Minibinder variants against 14 kDa phosphohistidine phosphatase

The starting design is an 80-residue helical minibinder that lays its third helix across loops, a helical segment and strand residues of 14 kDa phosphohistidine phosphatase. All structures and binding effects described here are computed, not measured in a laboratory.

Target: MADLLHKVTDVEIDPDGKFKYILVRVKVKNGTDHKDIVRGTKSAEYHNHIFEKVNPAMEALGLECSCLGGGKIEHNSKEKKLRVFGESTGYGKADHAVTVEKLKLVFKDYEITWSDDKK

Starting design: SMAKVRRINREFEEIFGKVKELEKMARSEPRKVKKELEIYQKKALSINKAMKGVYKRTSSKLLVLLDYIQDRLDEVDALL

The two are predicted to dock like this:
């Protein structure tokens, strides 16, 4: 069961642009093991579209998930910059400090910042 | 109840239509459009509260509507 969580990628975001993201809690059924994952893409017009992709993929692995909130990410791969900000009105504002800590593990030598601002 | 669900769905579609009309006016009357978008946002949030006592069938539609309204608010704020 804990091995299933290790198969879930911690961070999947587009390489460049300004796009919506969600912070998702993925957990083992009938247990307490869980982790939080970051998902964001400019192909998603709405935060809910991101969750609708993530949720079936997790259920296929025998996992449950819930959205902890959303926001936006601005990714500039040339300048090695990531900015995390905003919120999802429906899902709520994600804890951007958590998102940034996860991004730092994947995007080495990046300037990664977050803000409570909408923009 | 089915009557309540139908009423909520009709109200949802009305809000979508009104916000689409407001989008067309954003460049010429951005302050007025912003105020009206905020009214429709509050109305959409009221629907969310009502939905907790009714079926969950429209919850995905509500998440879409709330993002749609917020995106329109962000666009009009950029004009101000």
């Amino acid at each position: 069961m804990a091995d299933l969580l290790h198969k879930v990628t911690d961070v999947e975001i587009d390489p460049d642009g300004k796009f919506k993201y969600i912070l998702v809690r993925v957990k083992v059924k009938n247990g307490t093991d869980h982790k939080d994952i970051v998902r964001g893409t400019k192909s998603a017009e709405y935060h809910n579209h991101i969750f609708e992709k993530v949720n079936p993929a997790m259920e296929a692995l025998g996992l449950e998930c819930s959205c902890l909130g959303g926001g936006k990410i601005e990714h500039n791969s040339k300048e090695k910059k990531l900015r995390v900000f905003g919120e999802s009105t429906g899902y709520g504002k994600a804890d951007h400090a958590v998102t940034v800590e996860k991004l730092k593990l994947v995007f080495k030598d990046y300037e990664i910042t977050w803000s409570d601002d909408k923009k | 109840s089915m009557a309540k669900v139908r009423r909520i769905n009709r109200e949802f579609e009305e809000i979508f239509g009104k916000v689409k009309e407001l989008e067309k006016m954003a460049r010429s009357e951005p302050r007025k459009v912003k105020k009206e978008l905020e009214i429709y946002q509050k109305k959409a949030l009221s629907i969310n509260k009502a939905m907790k006592g009714v079926y969950k069938r429209t919850s995905s539609k509500l998440l879409v509507l709330l993002d749609y309204i917020q995106d329109r608010l962000d666009e009009v704020d950029a004009l101000l």

Along that helix, binder L63 rests against target N48, G90 and Y91, V64 against target Y46, and L66 against target T89. Binder D67 sits against target Y46 and H47 and hydrogen-bonds to the histidine, including its backbone. Farther along, binder D71 and D74 form salt bridges with target K20 and K72, respectively.

The first candidate, L63→K, has reduced predicted engagement with the target relative to the start. The lysine still meets target N48, G90 and Y91, while binder V64 gains contact with target N48 and L66 with target G90. The likely cost is placing a charge where leucine offers a nonpolar surface.

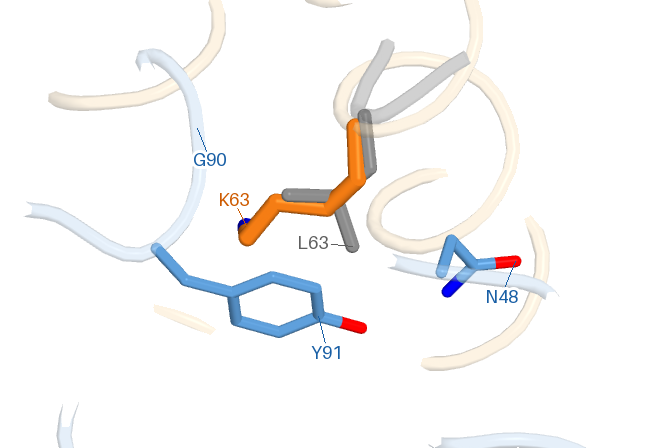
L63→K, with the old side chain gray, the new one orange, and target N48, G90 and Y91 blue. Throughout, dashed lines are the polar contacts of just the one model drawn; the description keeps to bonds found in a majority of the models.

The predicted affinity of the V64→F variant comes out behind that of the start. Both side chains lie against target Y46, and the variant adds hydrogen bonds from binder S60 to target N48 and E52. These contacts do not explain the loss, though a rigid ring may fit poorly here.

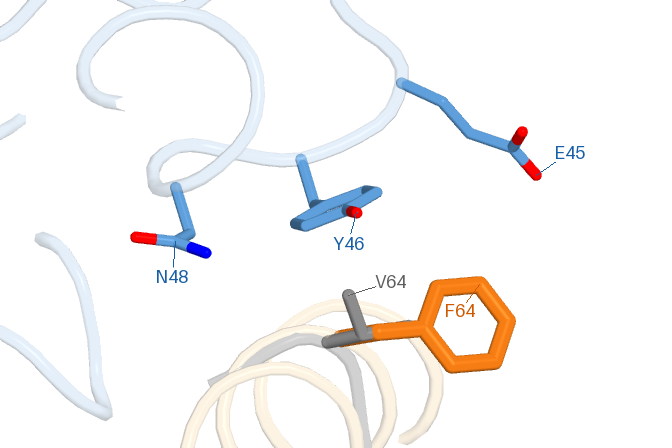
V64→F beside target E45, Y46 and N48.

Together, D67→Y and D71→Y are expected to weaken the complex greatly. The binder can no longer be placed reliably on the target. Bulky neutral rings replace the carboxylates that hold target H47 and K20, and this pair alone cannot show which change costs more.

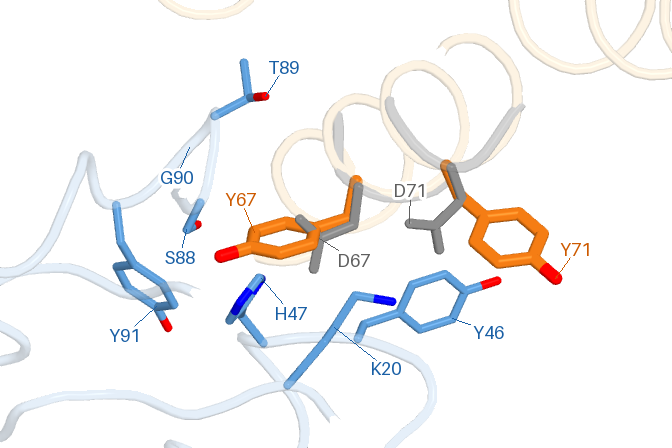
D67→Y and D71→Y, laid onto the earlier pose, with target K20, Y46 and H47.

Predicted binding after D67→S alone is sharply reduced, again with no dependable bound arrangement. Serine is small, so crowding is an unlikely cause. Shorter and uncharged, it probably cannot reproduce aspartate's hydrogen bonds to target H47.

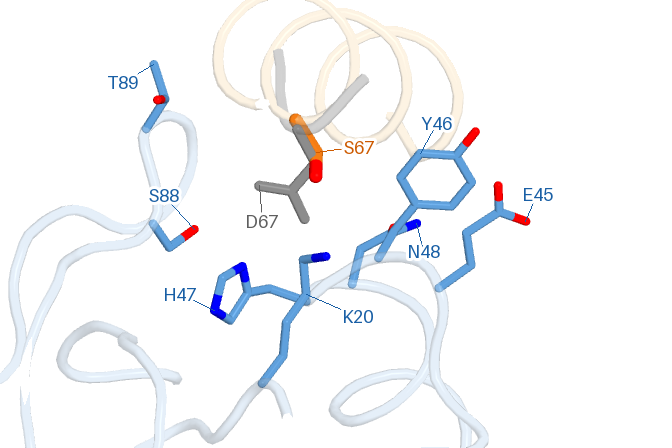
D67→S near target K20, Y46 and H47.

The D67→N substitution greatly reduces computed affinity and leaves the binder's placement uncertain. Asparagine nearly matches aspartate in shape, but it loses the charge and trades an accepting oxygen for a donor group. This suggests that the site at target H47 needs the carboxylate itself.

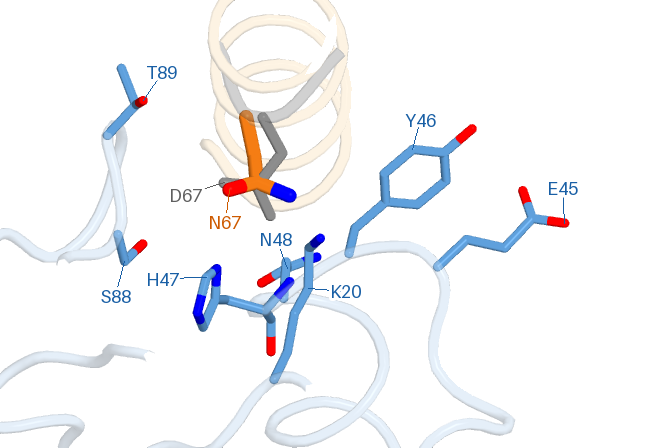
D67→N near target K20, Y46 and H47.

The modelled effect of Q70→D is improved engagement, and this candidate replaces the start as the current lead. Glutamine only grazes target T89, whereas aspartate hydrogen-bonds to it, backbone included. Binder L66 also gains contact with target G90, and D67 a salt bridge to target K20. The shorter acidic side chain seems to secure the target loop and help seat the helix.

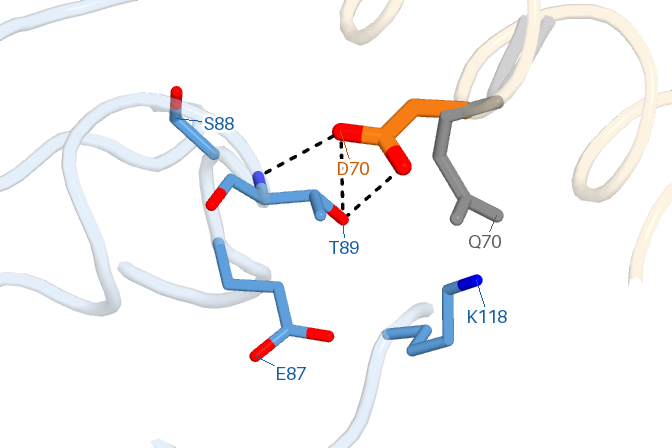
Q70→D with target E87, S88, T89 and K118.

Set against the current lead, the D71→W variant comes out behind in predicted affinity. Its indole merely brushes target E45, and the salt bridges from binder D71 and D67 to target K20 both disappear. A large ring apparently cannot compensate for that lost charge pairing.

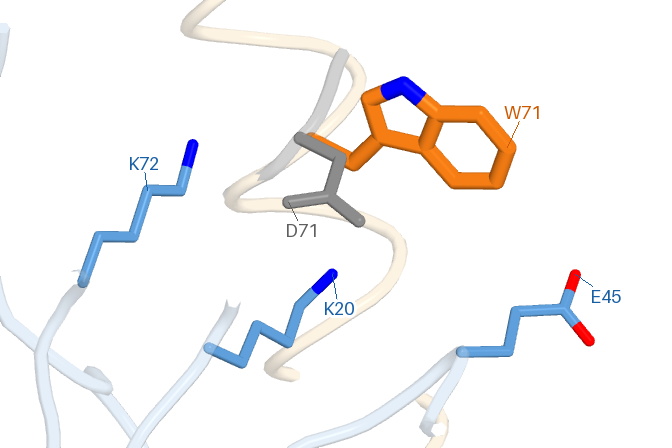
D71→W with target K20, E45 and K72.

D70→S is expected to weaken the complex. Serine hardly reaches target T89, so the hydrogen bonds go, as do the contacts of binder L66 with target G90 and D67 with target K20. With glutamine and serine both trailing aspartate, polarity alone seems insufficient here.

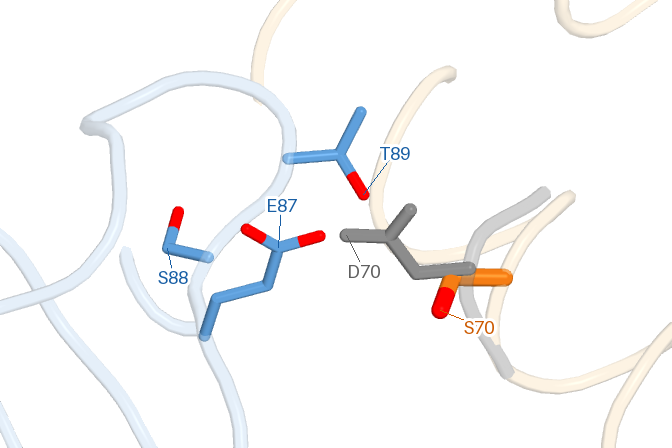
D70→S beside target E87, S88 and T89.

Modelled binding after V64→I is about unchanged. Isoleucine keeps valine's contact with target Y46 and also reaches target N48, while binder S60 gains a hydrogen bond to target E52. The added contacts bring no clear benefit, and valine stays.

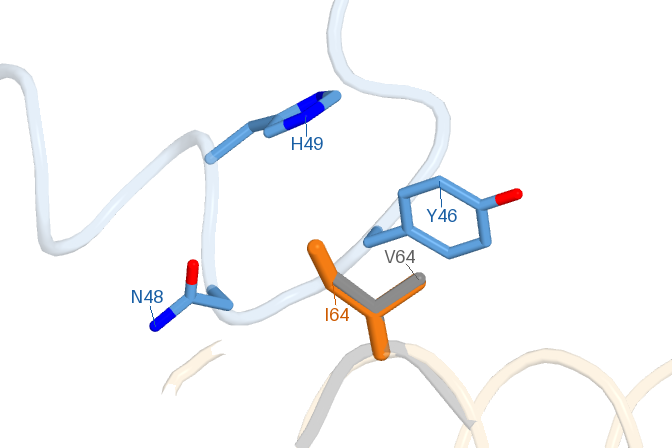
V64→I beside target Y46, N48 and H49.

The V64→M substitution is roughly neutral for predicted affinity and is not kept. Methionine leans on target Y46 as valine does. Its flexibility may explain why it is tolerated where phenylalanine is not.

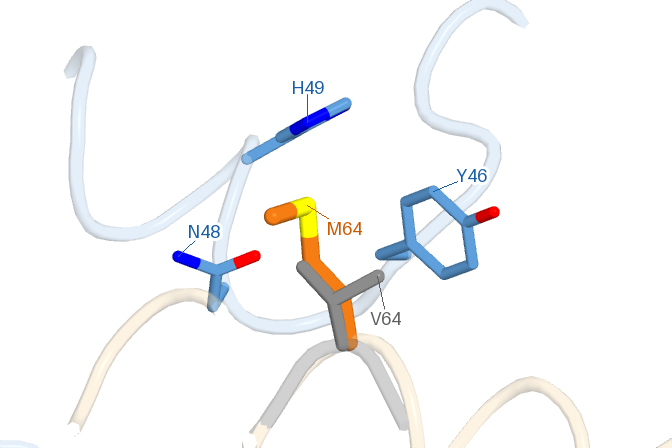
V64→M beside target Y46, N48 and H49.

The combined effect of I8→A and D74→L is improved predicted engagement, and both enter the current lead. Binder position 8, in the first helix, makes no lasting target contact with either side chain. Position 74 trades its salt bridge to target K72 for packing against target K118, plausibly along the lysine's hydrocarbon stem, and binder S60 gains a hydrogen bond to target E52. Neither change is tried alone, so the credit cannot be divided.

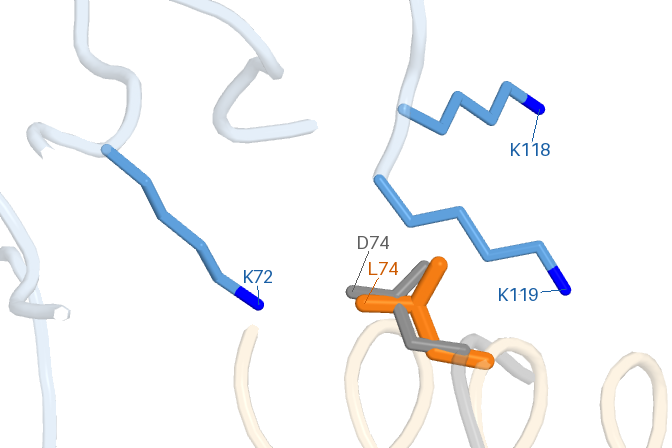
D74→L with target K72, K118 and K119.

The computed affinity of the L74→F variant falls behind that of the current lead. The ring lies against target K119 instead of K118. Leucine may simply fit this end of the target chain better, and it stays.

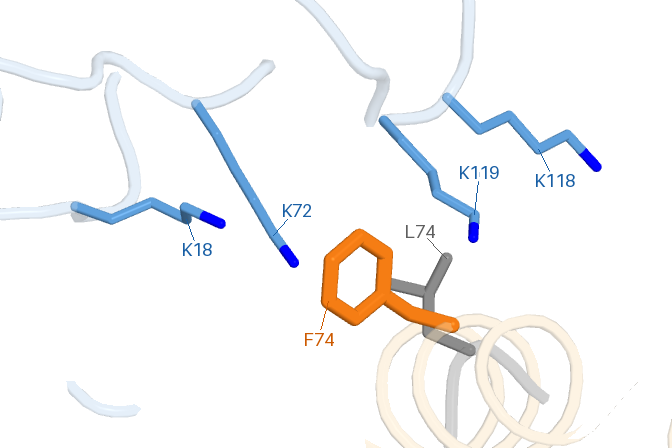
L74→F with target K18, K72, K118 and K119.

N48→L, in the binder's second helix, is expected to strengthen the complex and is carried forward. Asparagine makes only glancing contact with target G90, while leucine packs against it. Glycine leaves the loop backbone accessible, and a nonpolar side chain can probably cover it without the cost of stripping water from a side-chain amide.

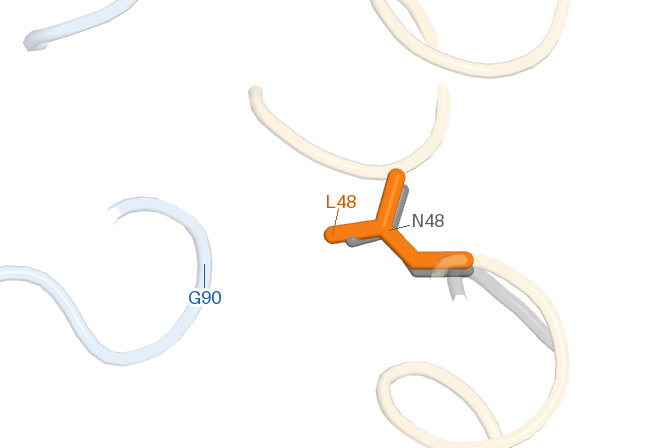
Binder N48→L beside target G90.

Predicted binding after Q41→R and S60→N is about the same, and neither is kept. In the second helix, arginine retains glutamine's packing against target T89 but loses the hydrogen bond and brings a positive charge near target K118. Binder N60 keeps serine's bond to target E52 and adds a bond and packing with target N48, which binder V64 now also touches. A loss and a gain may cancel, or both may be unimportant.

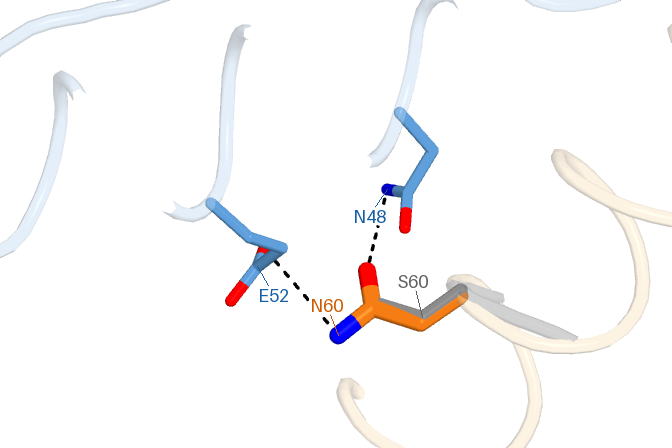
S60→N with target N48 and E52.

The joint effect of L63→V and D67→P is greatly reduced predicted engagement, with no reliable placement of the binder. Valine shortens the side chain that meets target N48, G90 and Y91. Proline removes the carboxylate serving target H47 and K20 and may distort the helix. The earlier changes at position 67 suggest that losing aspartate would suffice, but valine's share is unknown.

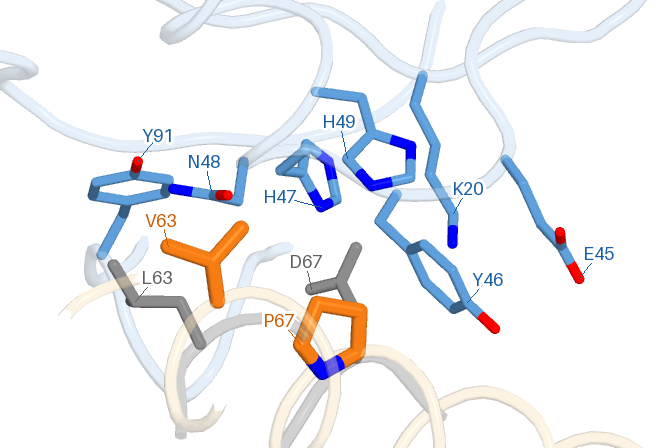
L63→V and D67→P, laid onto the earlier pose, with target K20, Y46, H47, N48 and Y91.

The variant carrying K43→E and V64→I comes out about even with the current lead in predicted affinity and is not adopted. Binder position 43, in the second helix, has no sustained target contact with either charge. Isoleucine again adds target N48 to its Y46 contact without evident benefit.

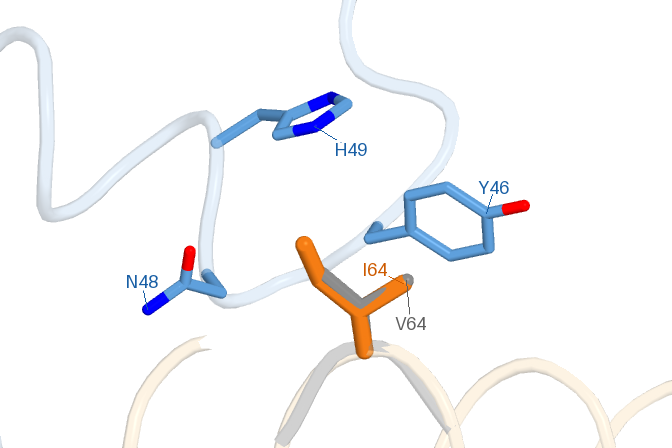
V64→I with target Y46, N48 and H49.

The best design overall carries I8→A, N48→L, Q70→D and D74→L. It is predicted to bind far better than the start, and its interface is modelled with confidence.

Final design: SMAKVRRANREFEEIFGKVKELEKMARSEPRKVKKELEIYQKKALSILKAMKGVYKRTSSKLLVLLDYIDDRLLEVDALL

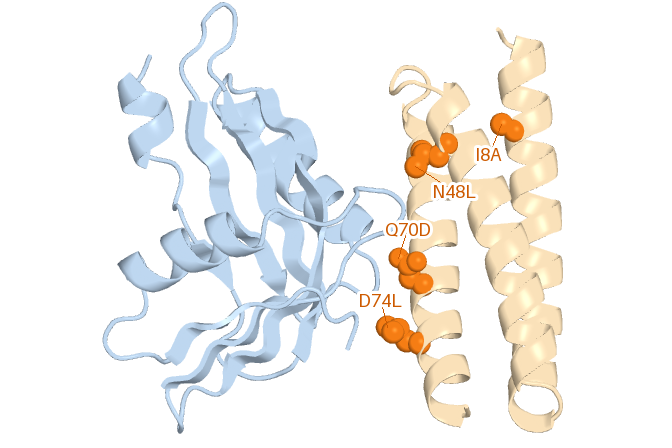
The final complex, with the target pale blue, the binder pale orange, and side chains that differ from the start as orange spheres.

Against this target, the predictions favor a helix presenting a cluster of aspartates: D67 for target H47 and K20, D70 for target T89, and D71 for target K20. Binder D67 appears the least forgiving, since even asparagine brings a large predicted loss.

Around that cluster they favor aliphatic side chains: binder L63 against target N48, G90 and Y91, L48 and L66 over target G90, and valine, isoleucine or methionine at position 64 against target Y46. Leucine at position 74, facing target K118, outranks phenylalanine, though its advantage over aspartate is seen only alongside I8→A. The predictions argue against replacing any of the three aspartates with a neutral residue, putting lysine at binder position 63, or adding aromatic bulk at 64, 71 or 74. Extra contacts around binder positions 60 and 64 do not by themselves signal stronger predicted binding.